# Fitting a helical minibinder to a BFN domain

How can a small helical protein cover a surface that is partly oily and partly polar? Burying nonpolar side chains pays only if the shapes match, and polar groups that give up water need new partners. Our target, a bacterial BFN domain-containing protein, poses this problem across helices, strands and loops.

Target sequence: MLHAKIETLGVDPQNGSVVVLLRTENDKLLPIVIGPLEAHHIVVALQGEKPPRPLTPDLLLSVMEMLQAKLKRVEIVDLRDGTFYARLILEHRGIELEVDARPSDAMALALRAGAPILVAEEVVEKAGVEEANIRPHGAAEA

Starting binder, 76 residues: NEYEEVALHLISRIEKLIKYLEKRVKPSDKEILEKLRKYKSIAEEIKKNAEKANEDSAKILAKILVELMDIKKELQ

Folding the sequences together gives this model.
Amino acid sequence: MLHAKIETLGVDPQNGSVVVLLRTENDKLLPIVIGPLEAHHIVVALQGEKPPRPLTPDLLLSVMEMLQAKLKRVEIVDLRDGTFYARLILEHRGIELEVDARPSDAMALALRAGAPILVAEEVVEKAGVEEANIRPHGAAEA
Amino acid sequence: NEYEEVALHLISRIEKLIKYLEKRVKPSDKEILEKLRKYKSIAEEIKKNAEKANEDSAKILAKILVELMDIKKELQ
Repeated sequence: MLHAKIETLGVDPQNGSVVVLLRTENDKLLPIVIGPLEAHHIVVALQGEKPPRPLTPDLLLSVMEMLQAKLKRVEIVDLRDGTFYARLILEHRGIELEVDARPSDAMALALRAGAPILVAEEVVEKAGVEEANIRPHGAAEA
Repeated sequence: NEYEEVALHLISRIEKLIKYLEKRVKPSDKEILEKLRKYKSIAEEIKKNAEKANEDSAKILAKILVELMDIKKELQ
């Protein structure tokens, strides 16, 4: 497992997909496509905003706290048929529990909880890119 | 609904940025202000018609969301 941080988000102008760029500790970039509405949960957390009503990830953390389950970390564990798979690693009464999650939800929770985001080395090998190979969209098409 | 919630957050963020830029009065901000006013108008239209919102509406809101994040970074 490699530690990762969200470097930024971008939008693919051709199809409007939102892409989260994770930077791994071995200095690779992992692009993860997420839903446009799910991007809102991530950006709110990245900017440190507190909306007047709790968003779904805020509510979920509150429920976890009431049940005495602590989010220890999130893990992006697999890539199958273009789909990334993630899991939440919770601690409850000294025992680790694993919960399946979409990467978008896992990242939104990790940011709010201050929990680390980890990526399996094989996922980075399959889908990671070097920074020099990223072409930022925003150059005018001639 | 969720489209209305996202649109309201964007409008609030845009209004704060507009007030900040209008207060400091820099000629170089003219293009940013025009862009922000355009985004506010688009977000307000999506909010008004949130019941009819679809995937194209969501992509537009996401574009504005990411653009506001980038503008905020430039102003820091």

The binder's helix 1 lies against target Leu37, His40 and Glu49. Helix 3 runs from target Pro36 past Ala39 and Val43 to the strand bearing Thr8, Leu9 and Val11.

Nothing here has been assayed: all structures and effects on binding are computed. Each design is made from the current lead, the best so far, and compared with it.

## The polar rim and helix 3

R13N/K72H replaces binder Arg13, which forms a salt bridge with target Glu49, and Lys72, which grazes target Gln47. The prediction is a worse binder. No reliable pose emerges. Losing positive charge near Glu49 may matter in this background, but the two mutations cannot be separated.

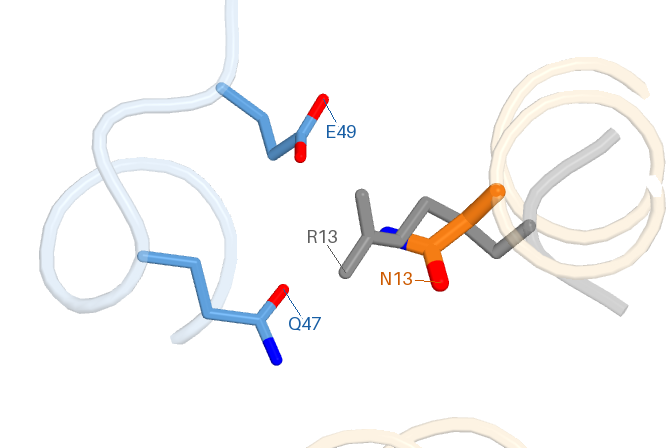
R13N near target Gln47 and Glu49, with the old side chain gray, the new one orange and target residues blue. Throughout, dashed lines are the polar contacts of just the one model drawn; the description keeps to bonds found in a majority of the models.

K59R changes a binder lysine that hydrogen bonds to the backbone of target Asn15. It may make the binder less potent than the current lead. Arginine only brushes target Asn15, Gly16 and Pro36, and the hydrogen bond is gone. The charge is unchanged, so the shape of lysine's tip probably matters.

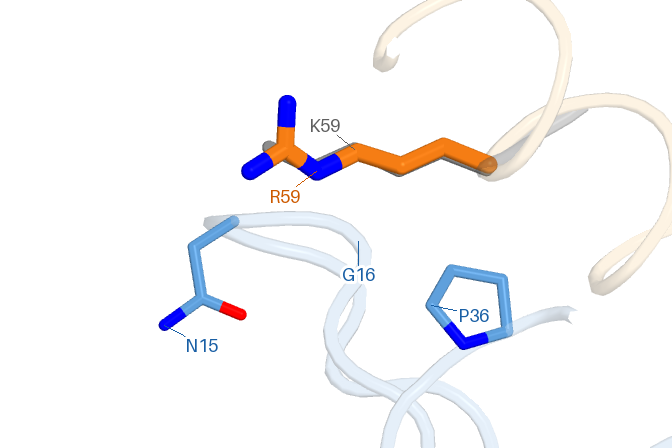
K59R beside target Asn15, Gly16 and Pro36.

A62Y/K72R alters binder Ala62, which rests on target Pro36, along with Lys72 near target Gln47. The model classes it as strongly affinity-reducing and finds no dependable pose. An aromatic ring may not fit where a methyl group meets proline, though K72R could contribute.

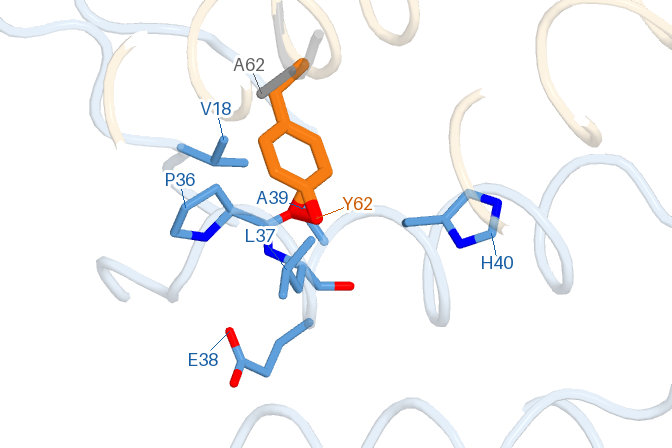
A62Y with target Val18 and the stretch from Pro36 to His40.

## Around target Leu37 and His40

Y3L replaces binder Tyr3, which lies against target Leu37. In this model, the binder appears no better or worse at binding. Leucine makes only glancing contact with Leu37, suggesting that the ring's packing adds little.

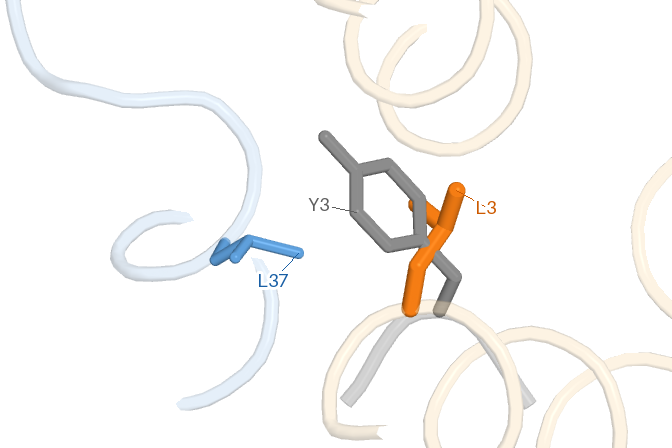
Y3L beside target Leu37.

V6A trims binder Val6, which packs against target His40. The mutation is predicted to harm binding, and the binder cannot be placed with confidence. Alanine is probably too short to cover the histidine ring.

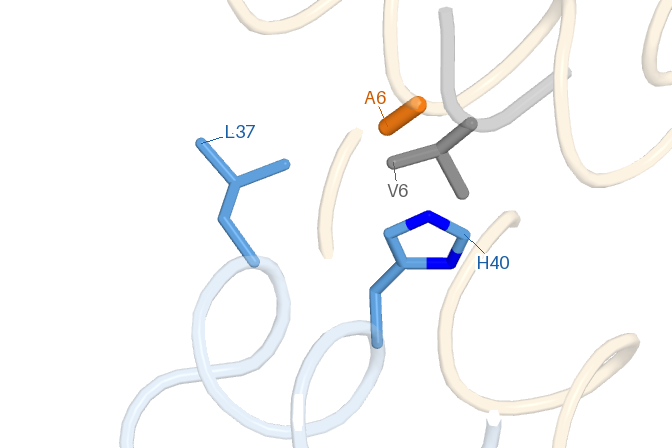
V6A near target Leu37 and His40.

E5F/K59I changes binder Glu5, in slight contact with target Leu55, and Lys59, the hydrogen-bond donor to target Asn15. The binder is expected to bind far less tightly, with no convincing pose. Isoleucine's side chain cannot donate that bond, which echoes K59R, but the phenylalanine's share is unknown.

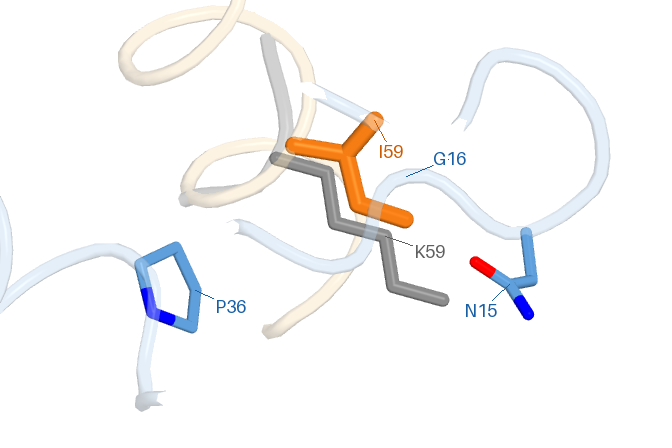
K59I, laid onto the earlier design's pose, with target Asn15, Gly16 and Pro36.

E5Q/A58H/K72E combines mutations at binder Glu5 and Lys72, which skim target Leu55 and Gln47, with one at Ala58, which sits on target Pro36 and Leu37. The model predicts a much worse binder and leaves its placement uncertain. Histidine may crowd Pro36, or the new glutamate may repel target Glu49. The original binder remains the current lead.

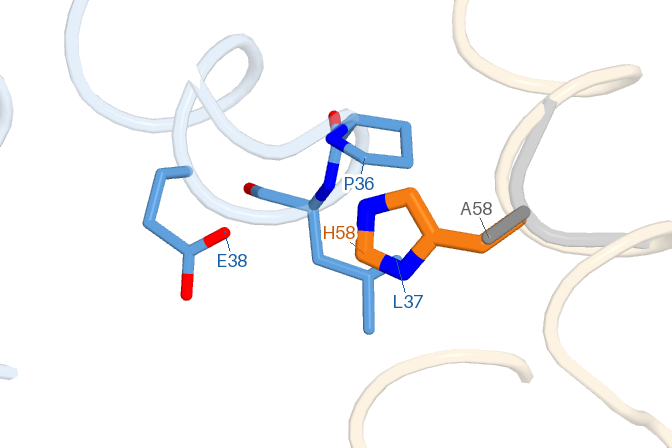
A58H, laid onto the earlier design's pose, with target Pro36, Leu37 and Glu38.

## Target Glu49 and the Leu9 strand

H9Y replaces binder His9, which both packs against and hydrogen bonds to target His40. The model suggests a more potent binder, and this becomes the current lead. Tyrosine still covers His40, also reaches target Val44 and Glu49, and hydrogen bonds to Glu49 instead. Its advantage is likely a ring that covers more surface, tipped by a hydroxyl suited to a carboxylate.

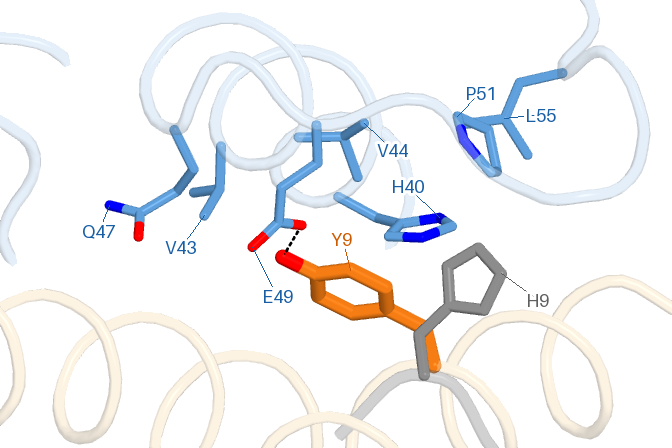
H9Y among target His40, Val43, Val44, Gln47 and Glu49.

R13S/V66I changes binder Arg13, still paired with target Glu49, and Val66, which lies on target Leu9, Gly10 and Val11. The pair is classed as affinity-enhancing in the model, and both mutations join H9Y in the current lead. Ser13 makes no lasting contact, while Ile66 touches target Leu9, Gly10 and Val18. Isoleucine may fill this patch better, and binder Tyr9 may make arginine redundant at Glu49, but neither mutation is tested alone.

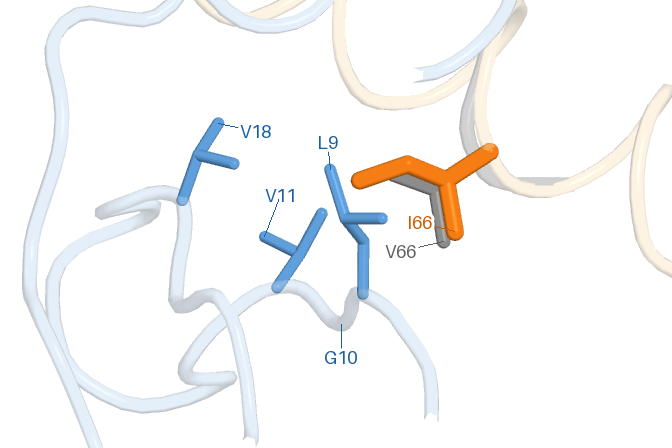
V66I against target Leu9, Gly10, Val11 and Val18.

E5L/Y9W/S13P alters three helix 1 residues: Glu5, now resting on target Leu55; Tyr9, on target His40, Val44 and Glu49; and Ser13, without a steady partner. In this model, the binder appears far worse at binding, and no trustworthy pose results. Tryptophan lacks tyrosine's hydroxyl and proline disrupts helices, so there are several plausible causes.

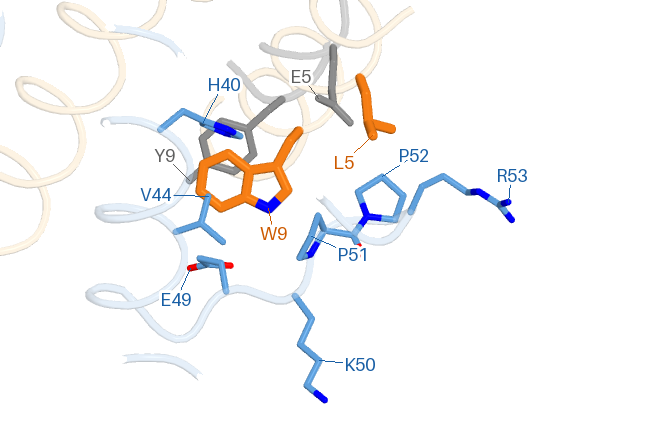
Y9W and E5L with target His40, Val44 and the stretch from Glu49 to Arg53.

## Target Pro36 and the flanks of the site

V6M lengthens binder Val6, which contacts target His40. The predicted effect on binding is negligible, so valine stays. Methionine also packs against His40, while binder Leu65 loses its contact there. The gain in reach may simply offset that loss.

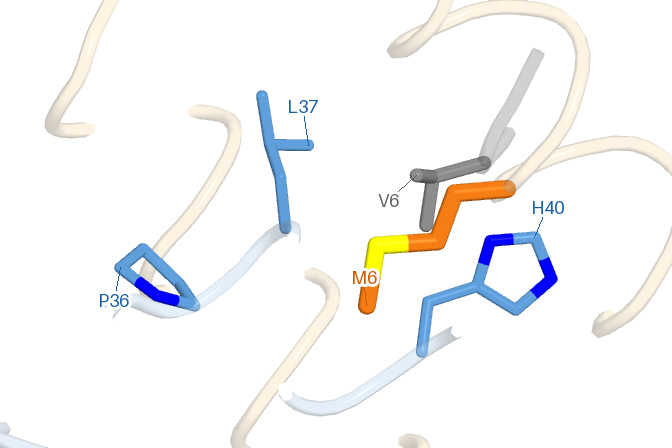
V6M near target Pro36, Leu37 and His40.

E2D/E55K/K72Y changes binder Glu2, on target Leu37 and close to the like-charged Glu38; Glu55, at the fringe of target Pro36; and Lys72, which now forms a salt bridge with target Glu49. The binder is expected to bind much less tightly. Asp2 and Tyr72 only graze target Leu37 and Gln47, respectively, and Lys55 has no stable partner. Elsewhere, binder Glu5 gains contact with target His40 and Lys59 slips off target Gly16. The lost salt bridge is one likely cost among several.

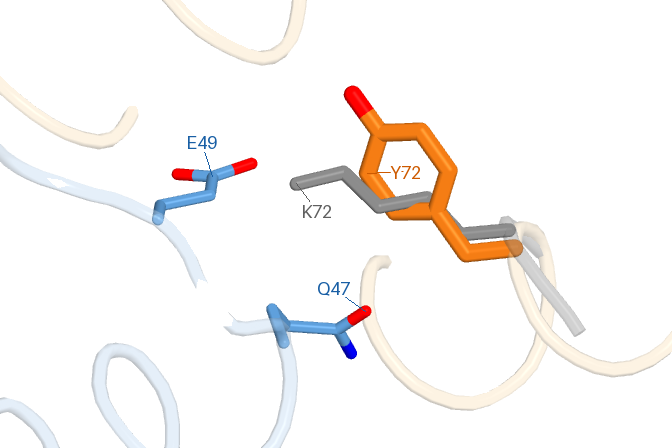
K72Y near target Gln47 and Glu49.

A58Q/I66V/K72P replaces binder Ala58 on target Pro36 and Leu37, Ile66 on target Leu9, Gly10 and Val18, and Lys72 opposite target Glu49. The prediction is a far worse binder, with no settled pose. Proline removes the salt bridge and may distort helix 3, while glutamine may crowd Pro36. Valine served at position 66 in earlier leads, making it a less likely culprit.

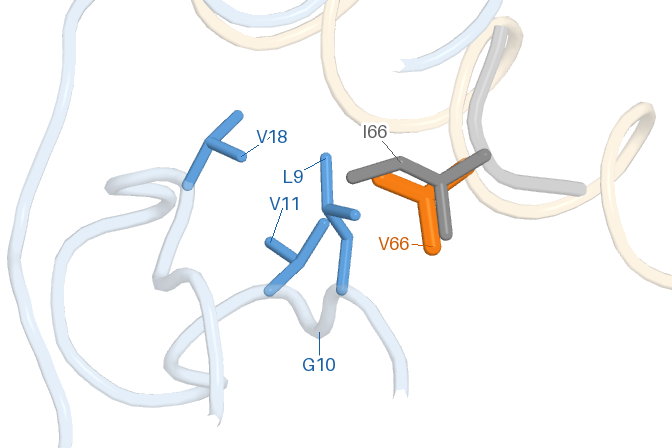
I66V against target Leu9, Gly10, Val11 and Val18.

V6M/A58G/D70N changes binder Val6 on target His40, Ala58 on target Pro36 and Leu37, and Asp70, which has no consistent contact. The model suggests greater potency, and all three enter the current lead. Met6 now spans target Pro36 and His40, Gly58 scarcely meets Pro36, and Asn70 remains unpartnered. Binder Leu65 leaves His40, and Ile66 leaves target Gly10 and Val18. Since V6M alone was neutral, glycine may be making room for methionine, though D70N could also contribute.

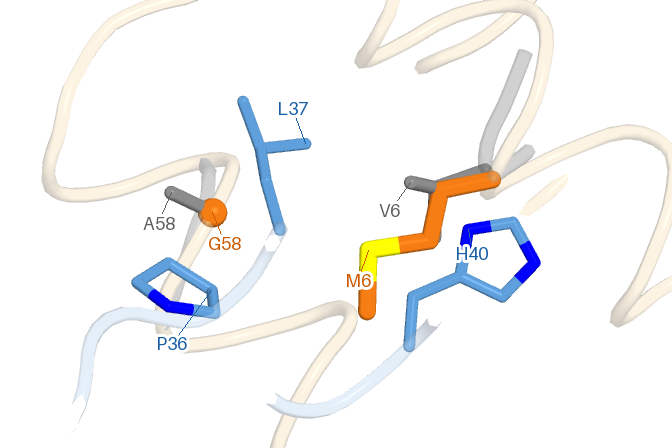
V6M and A58G around target Pro36, Leu37 and His40.

## The length of helix 3 and the neighboring helix

K59P/I66M/K73L replaces binder Lys59, bonded to target Asn15 and resting on Gly16; Ile66, now on target Leu9 and Val11; and Lys73, hydrogen bonded to target Thr8. The model classes it as strongly affinity-reducing and offers no firm pose. Losing two hydrogen-bond donors and inserting proline into a helix could explain this, so methionine's own effect is unknown.

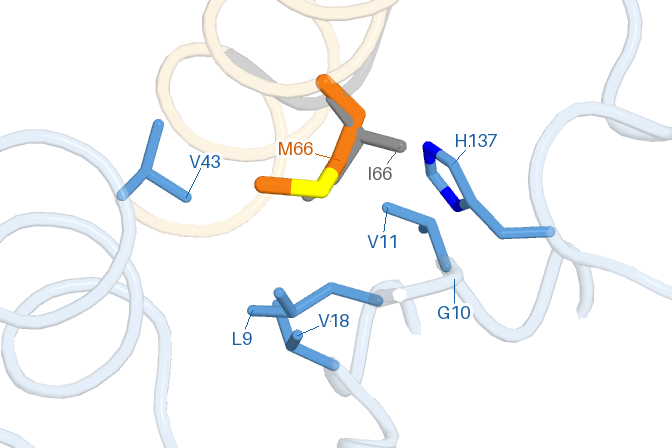
I66M near target Leu9, Gly10, Val11, Val18 and Val43.

K35I changes binder Lys35 in helix 2, which has no regular contact with the target. In this model, binding appears neither better nor worse, and lysine stays. Isoleucine finds no partner either, as expected away from the interface.

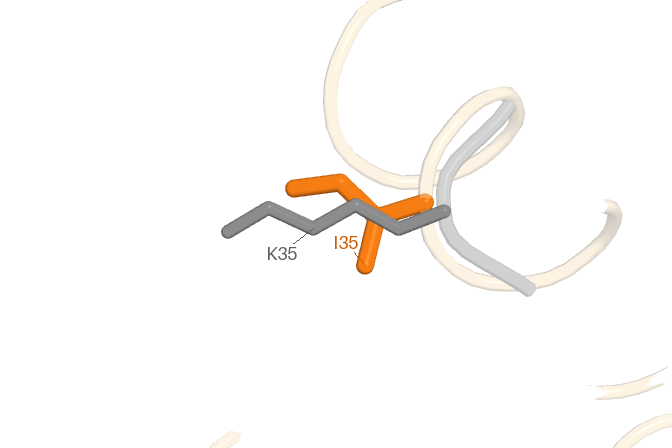
K35I, with no target residue close enough to be drawn.

## What this target wants

The best design carries V6M/H9Y/R13S/A58G/V66I/D70N. It is predicted to bind far better than the starting binder, with a confidently modelled interface.

Final binder: NEYEEMALYLISSIEKLIKYLEKRVKPSDKEILEKLRKYKSIAEEIKKNAEKANEDSGKILAKILIELMNIKKELQ

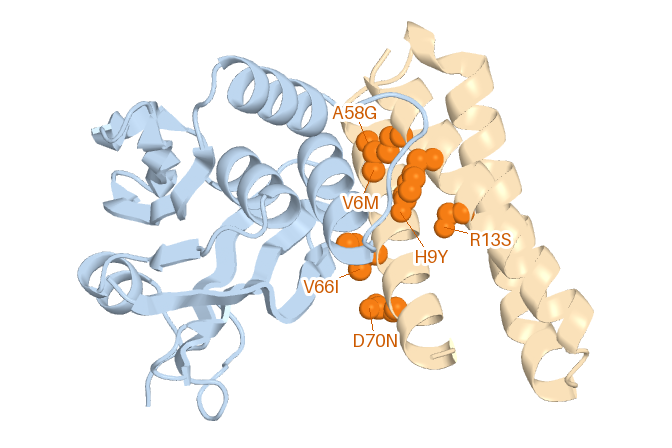
The final complex, with the target pale blue, the binder pale orange and side chains that differ from the start as orange spheres.

The predictions favor a largely nonpolar center edged by hydrogen bonds. On binder helix 1, the clearest gain is tyrosine at position 9, covering target His40 and Val44 and bonding to Glu49. Position 6 needs enough bulk to cover His40: valine or methionine, rather than alanine. Position 3 tolerates leucine as well as tyrosine.

On helix 3, the favored designs keep positions 58 and 62 small beside target Pro36. Binder Leu65, Ile66 and Met69 cover target Ala39, Val43, Leu9 and Val11, although positions 65 and 69 were never varied. Lysines at 59, 72 and 73 engage the target's Asn15 backbone, Glu49 and Thr8, respectively, and only Lys59 has support from a single mutation.

The predictions argue against arginine at 59 and, more tentatively because those mutations came in combinations, against bulk at 58 or 62, loss of Lys72 and proline within the contacting helices.